The target is an Arm DNA-binding domain-containing protein from Pseudomonas, or possibly one domain of it. The site runs from a patch of strands, along a charged helix, to helices rich in leucine and aromatic residues. The starting design is a 91-residue minibinder with two helices. All structures and binding effects are computed by a model rather than measured.

Target sequence: MGKLTANQVKNLVEAGTYEDGEGLRLLVKPSGRKTWVLRFQLNGKRREMGLGSYPQLDLKKARAAAYENKVQILNGTDPLAKRQAEQAAQREAARRELAQLITFEKLAADYRDAHGSSWSEKWRKGWLRKLDSAALALCRLDALHSPTSKL

Starting binder: SEEEKFAKFLKELIKKVRKSIRAAKRIYNIVEQELEEAEARGDEGDDEEEEEEDKEEIKDLRKLKRKYKGLIMLLELLEEVLEFIKKEANQ

A model of the two together, with the target as the first chain:
Amino acid sequence: MGKLTANQVKNLVEAGTYEDGEGLRLLVKPSGRKTWVLRFQLNGKRREMGLGSYPQLDLKKARAAAYENKVQILNGTDPLAKRQAEQAAQREAARRELAQLITFEKLAADYRDAHGSSWSEKWRKGWLRKLDSAALALCRLDALHSPTSKL
Amino acid sequence: SEEEKFAKFLKELIKKVRKSIRAAKRIYNIVEQELEEAEARGDEGDDEEEEEEDKEEIKDLRKLKRKYKGLIMLLELLEEVLEFIKKEANQ
């Protein structure tokens, strides 16, 4: 049985940490944003993991999520470490997909190099103007922010 | 015709840009989730070494969040420009 009610969770506006019991807490941020966290101990160290945000995760769902994670802890699994590993793997897979893409500028140059000599002068110049528009200059800046870059 | 070849090229390029947007958004969403979790831990840490590690993690995640938000905005602008060029080429 927890200390919070659904009405309390809905209506809380004062920033702070609100205990429901057995490690489950509602964090209310100054912005009014509400997030659920689970505080637990593992190997003598205190840890906290996020469970999700209100209202997507209401009080009943937050209690169920806390219970499921506590069961993992009892079975010898660190649910925070497991989540972090899964998130890192998903992020890396998406990064690899993004890294396989090439910039618009490079694609346009390759297309021009492959077909440009067979085009009439008028068509070639028209194509270049469309590629050299002010909007294409912005694409060059986008290439500098590739996902493989540290900064 | 050359106009048809150019339109087909633009269509394929727009597809690639859309794929890039989706991938960048997936990374952004994961980073946002990681940041929320790290911020929750940082407020409740019990020792100074763990608290300092959490602060550095939060700093790195905020950098990543800004980077991918900027990338998404630029890619969406690129998509709009390519759609405009495609419309113009069809006239």

Mutations are always in the binder. Each variant is compared with the baseline, the best design so far.

## Variant 1

Arg41Met and Glu44His alter two neighbours of target Glu48; Glu44 also forms salt bridges with target Arg25 and Arg39. The binder is predicted to hold on about as tightly as the baseline. Met41 extends to target Met49, and His44 rests on target Leu27. Relief of the repulsion from Glu48 may offset the lost salt bridges.

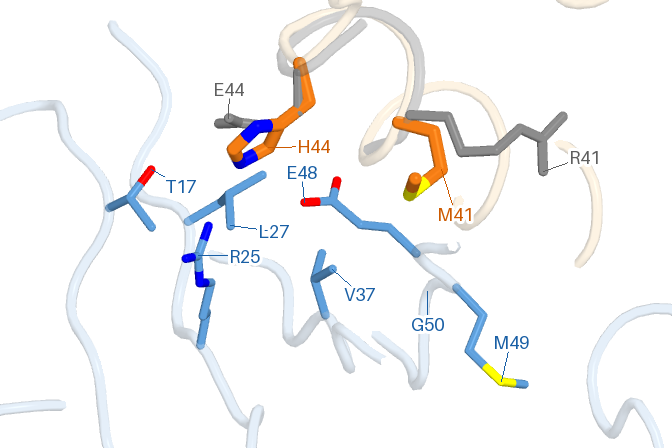
Glu44His and Arg41Met near target Arg25, Leu27, Glu48 and Met49, with old side chains gray, new ones orange and target residues blue. Dashes in these pictures mark polar contacts in a single prediction; some don't hold up in repeat predictions, and the text doesn't count them.

## Variant 2

Leu74Met and Leu75Met replace a leucine that grazes target Leu141 and another with no steady contact. With both in the sequence, predicted affinity is unchanged. Met74 packs against Leu141 and Met75 stays unengaged, so these conservative swaps seem to add little.

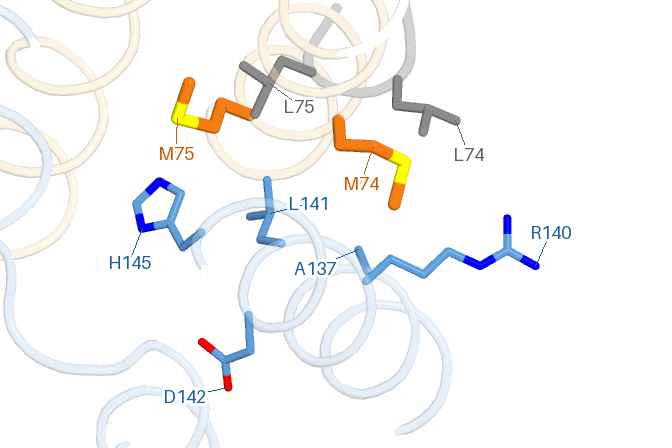
Leu74Met and Leu75Met near target Arg140, Leu141 and His145.

## Variant 3

Arg26Tyr and Glu34Asp alter the salt-bridge partners of target Glu97 and Arg91, respectively, while Lys63Trp replaces an unengaged lysine. They yield a binder predicted to grip less firmly. The model cannot place it reliably, so new contacts are unknown. Tyrosine lacks the charge and aspartate may lack the reach, but no mutation can be singled out.

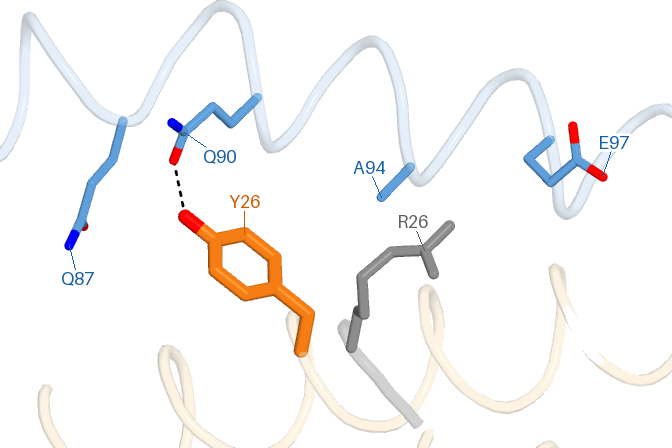
Arg26Tyr near target Gln90, Ala94 and Glu97.

## Variant 4

Ile30Met changes a residue lying on target Gln87, Gln90 and Arg91. Ala40Thr changes one that skims the strands, and Glu44Ala removes the acid near target Arg25, Arg39 and Glu48. The binder is predicted to hold on more tightly and becomes the baseline.

Met30 packs against target Arg91 and Ala94, Thr40 hydrogen-bonds to target Lys29, and Ala44 touches the strands lightly. A small, neutral residue at 44 may let the helix settle there, although the three mutations share the credit.

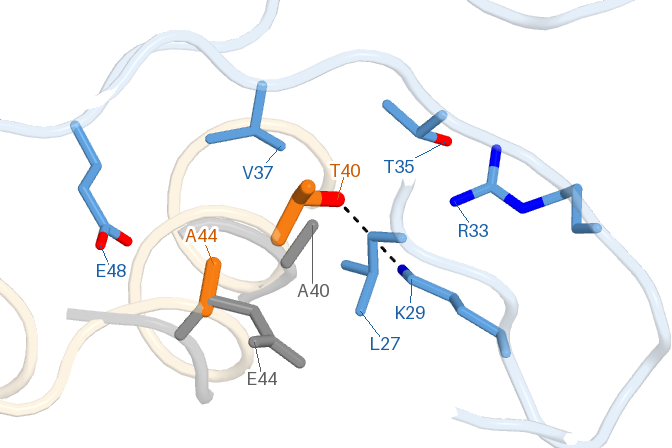
Glu44Ala and Ala40Thr near target Lys29, Thr35, Val37 and Glu48.

## Variant 5

Lys16Arg replaces a lysine lying against target Leu107, and Glu36Asp shortens the salt-bridge partner of target Arg33. Predicted affinity is higher, and both are carried forward. Arg16 packs against target Leu101 and Phe104, and binder Phe9 and Val17 gain contacts nearby. Asp36 only brushes Arg33 in this pose, so better hydrophobic packing is the likelier explanation.

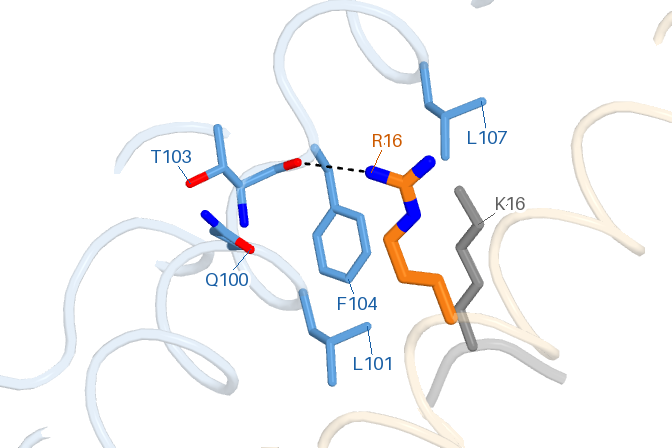
Lys16Arg near target Leu101, Thr103, Phe104 and Leu107.

## Variant 6

Gly45Ser alters a loop residue that grazes target Glu48. Glu50Tyr removes an acid that lies against target Arg46 and pairs with target Arg47. The resulting binder is predicted to grip more firmly and becomes the baseline. Both new side chains touch the target only faintly. Binder Thr40 regains its hydrogen bond to target Lys29, but the local contacts do not explain the gain.

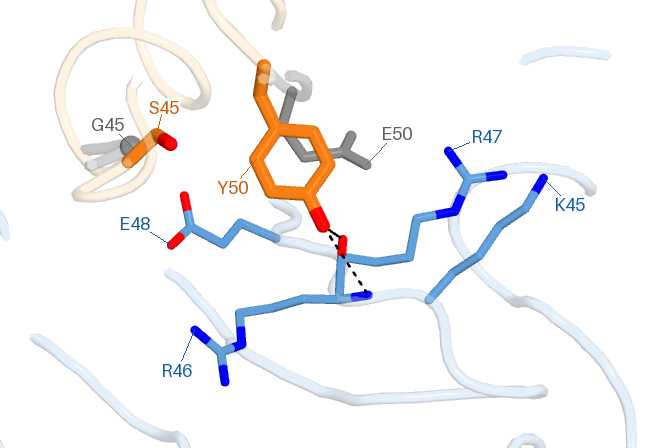
Glu50Tyr and Gly45Ser near target Arg46, Arg47 and Glu48.

## Variant 7

Val31Leu and Leu61Phe enlarge residues at the edge of target Arg91, while Leu78Val shrinks one packed against target Phe104 and Ala134. The modelled hold is about as tight as the baseline's. Leu31 now packs on Arg91, Phe61 remains marginal and Val78 loses contact, so gains and losses may cancel.

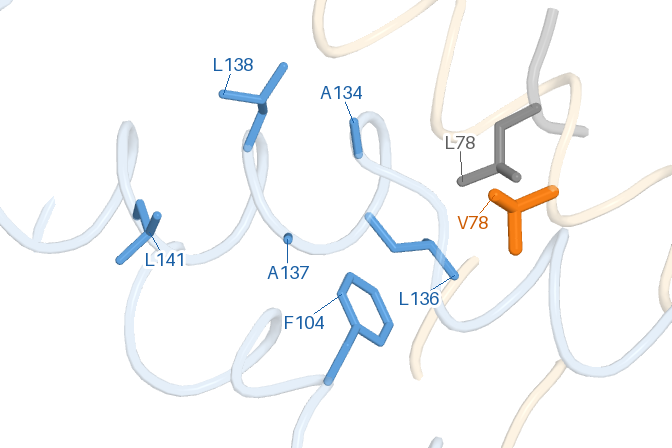
Leu78Val near target Phe104, Ala134 and Leu138.

## Variant 8

Tyr50Asn replaces a ring that brushes target Arg46, and Leu74Thr replaces a leucine now lying on target Arg140, Leu141 and Leu144. Predicted affinity stays level. Asn50 hydrogen-bonds to the Arg46 backbone, and Thr74 retains only Leu141. The earlier gain therefore seems not to require a ring at 50.

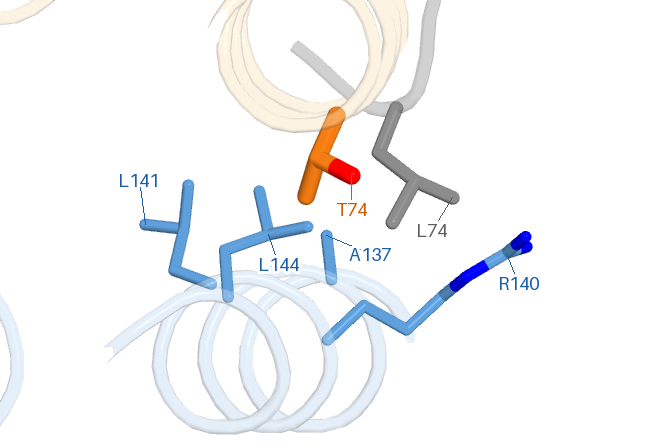
Leu74Thr near target Arg140, Leu141 and Leu144.

## Variant 9

Ser20Ile and Lys67Ile alter residues with faint contacts around target Leu101 and Leu144, respectively; Ile85Arg replaces one packed on target Lys130. Together they yield an equally firm predicted grip. Ile20 packs against target Leu101 and Ile102, but Ile67 and Arg85 are unengaged. Binder Arg16 loses target Thr103 and Phe104, perhaps offsetting the new packing.

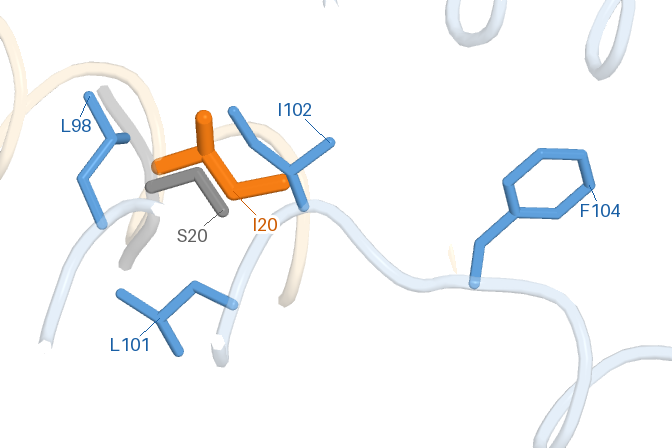
Ser20Ile near target Leu98, Leu101, Ile102 and Phe104.

## Variant 10

Glu3Asp shortens a residue resting on target Trp123, and Arg26Ser removes the salt bridge to target Glu97. The binder is predicted to hold on about as tightly as before. Neither replacement makes steady contact, suggesting that both interactions are dispensable. Loss of this salt bridge alone is thus unlikely to explain variant 3.

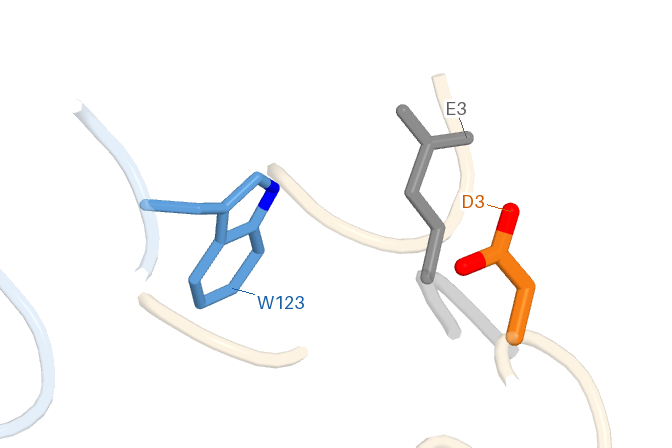
Glu3Asp beside target Trp123.

## Variant 11

Phe6Leu removes a ring packed against target Trp123 and Trp127. Glu34Lys reverses the charge of a residue that lies on target Gln87 and pairs with target Arg91. Predicted affinity is far lower, and no reliable pose emerges. Leucine may cover the tryptophans poorly, and lysine would be expected to repel Arg91. Variant 3 also altered Glu34, which casts suspicion on that position without isolating it.

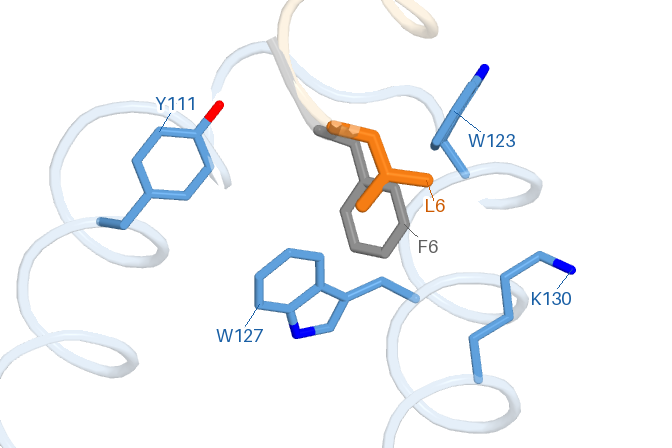
Phe6Leu, laid onto the baseline pose, near target Tyr111, Trp123 and Trp127.

## Variant 12

Glu2Gln neutralizes a residue that packs on target Trp119 and hydrogen-bonds to the target Ser120 backbone; Val81Thr alters an unengaged position. The predicted grip is just as firm as the baseline's. Gln2 merely skims target Ser118 and Thr81 makes no steady contact, so the helix tip appears tolerant.

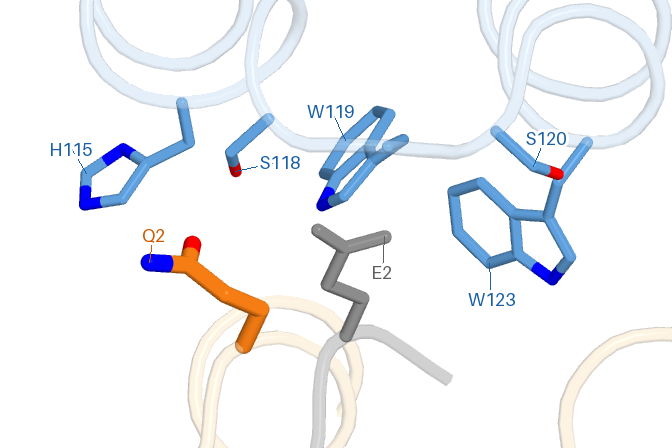
Glu2Gln near target Ser118, Trp119 and Ser120.

## Variant 13

Met30Ile and Ala44Glu restore two starting residues. Met30 lies on target Gln90, Arg91 and Ala94, while Ala44 packs on target Val37 and Glu48 and hydrogen-bonds through its backbone to target Arg25. The binder is predicted to hold on far more loosely.

Ile30 trades Ala94 for target Gln87. Glu44 forms a salt bridge with Arg25 but again sits near the like-charged Glu48. Thr40 is still present, so Met30, Ala44 or both matter. Since His44 accompanied no gain in variant 1, small size may count as well as charge.

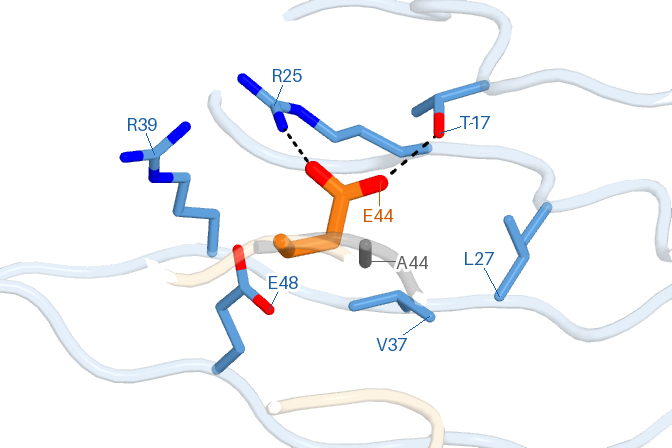
Ala44Glu near target Thr17, Arg25, Val37 and Glu48.

## Variant 14

Val81Thr changes the unengaged valine again, and Ile85Met replaces the isoleucine on target Lys130. Computed affinity is unchanged. Thr81 remains out of contact, while Met85 keeps Lys130 and reaches target Trp127. As arginine is also tolerated at 85, this position probably contributes little.

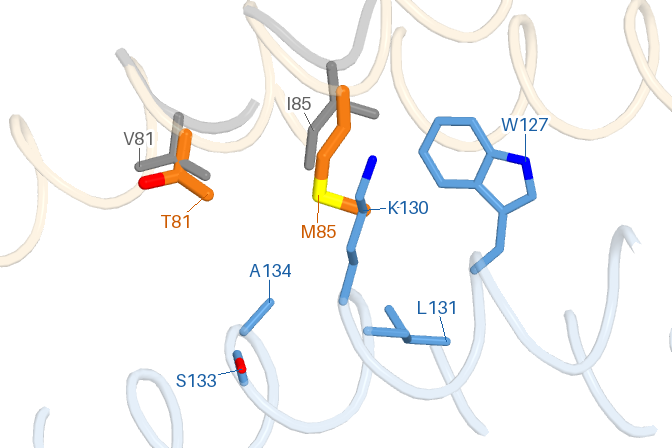
Ile85Met and Val81Thr near target Trp127, Lys130 and Ala134.

## Variant 15

Glu3Thr alters the contact with target Trp123, and Lys67Arg replaces a lysine that grazes target Leu144 and Leu151. They yield a binder predicted to grip just as firmly. Thr3 only brushes Trp123. Arg67 packs on Leu151 and hydrogen-bonds to target Ser149 and the Leu144 backbone, but such bonds may do little more than replace those to water.

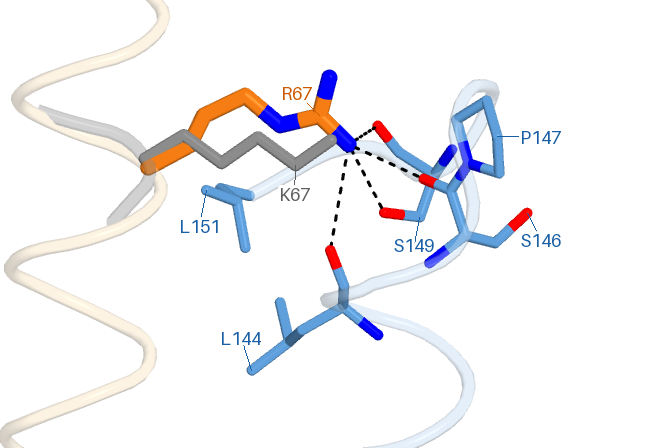
Lys67Arg near target Leu144, Ser149 and Leu151.

## Variant 16

Gly70Glu places a charge at a position skimming target Leu144, and Leu74Lys places another against target Arg140, Leu141 and Leu144. The predicted hold matches the baseline's. Glu70 makes no steady contact and Lys74 only grazes Leu141. Binder Leu64 and Leu71 gain contacts with target Leu151 and Leu144, respectively, which may compensate.

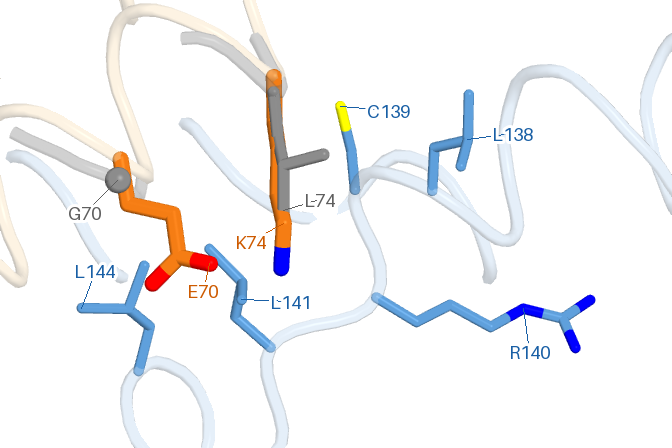
Leu74Lys and Gly70Glu near target Arg140, Leu141 and Leu144.

## Variant 17

Glu2Gln again alters the residue on target Trp119 and Ser120. Ala24Leu enlarges one packed against target Leu98, and Asp47Arg reverses a loop charge close to target Arg46. Predicted affinity is lower.

Gln2 packs on target Ser118, Leu24 stays on Leu98 and binder Arg47 is unengaged, while binder Arg16 loses target Leu101. Because variant 12 tolerates Gln2, crowding by Leu24 or repulsion between the arginines is the likelier cause.

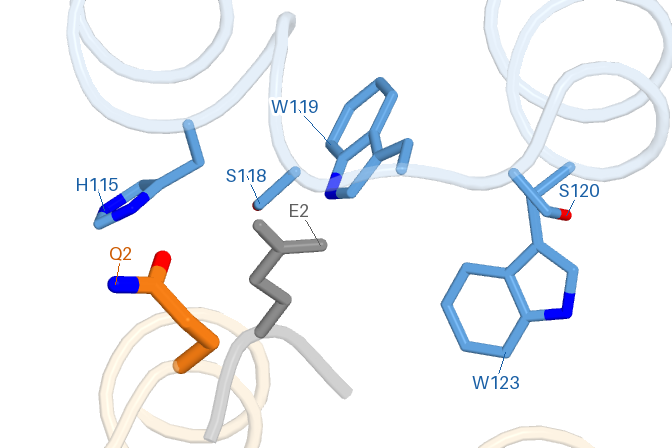
Glu2Gln near target His115, Ser118, Trp119 and Ser120.

## The resulting design

Variant 6 is the best overall, carrying Lys16Arg, Ile30Met, Glu36Asp, Ala40Thr, Glu44Ala, Gly45Ser and Glu50Tyr. It is predicted to bind far better than the starting design, with a confidently modelled interface.

Final binder: SEEEKFAKFLKELIKRVRKSIRAAKRIYNMVEQELDEAETRGDASDDEEYEEEDKEEIKDLRKLKRKYKGLIMLLELLEEVLEFIKKEANQ

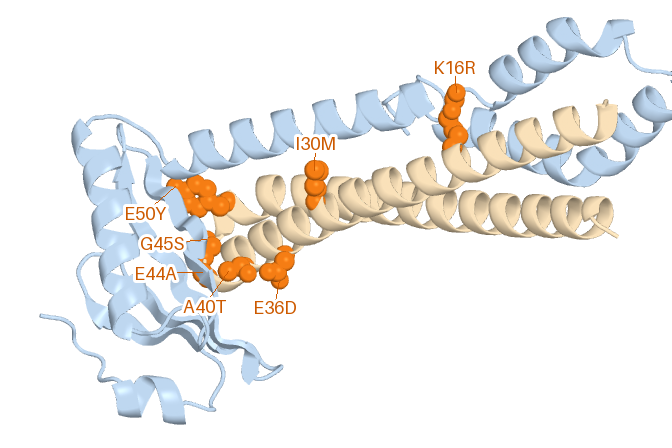
The final complex, with the target pale blue, the binder pale orange and side chains that differ from the start as orange spheres.

## What the predictions favor

The predictions favor an interface carried mainly by the binder's first helix. Near its start, Phe6 covers target Trp123 and Trp127, while the untested Phe9 and Leu13 provide hydrophobic packing around target Phe104, Leu107 and Tyr111. A long arginine at 16 suits target Leu101, Thr103 and Phe104. Further along, the favored pattern is a flexible methionine at 30 against target Arg91 and Ala94, with glutamate at 34 to pair with Arg91. At the strands, it is a small hydrogen-bonding residue at 40 for target Lys29 and a small, neutral one at 44 beside target Val37 and Glu48.

Binder positions 2, 3, 67, 74, 81 and 85 tolerate substitution, and extra contacts there bring no predicted gain. The combinations to avoid are those that restore Ile30 with Glu44, lose the ring at 6 while reversing the charge at 34, put Tyr26 and Trp63 with a shortened acid at 34, or join bulk at 24 with a positive charge at 47. These preferences all come from mutations made in groups, so each residue's share remains an inference.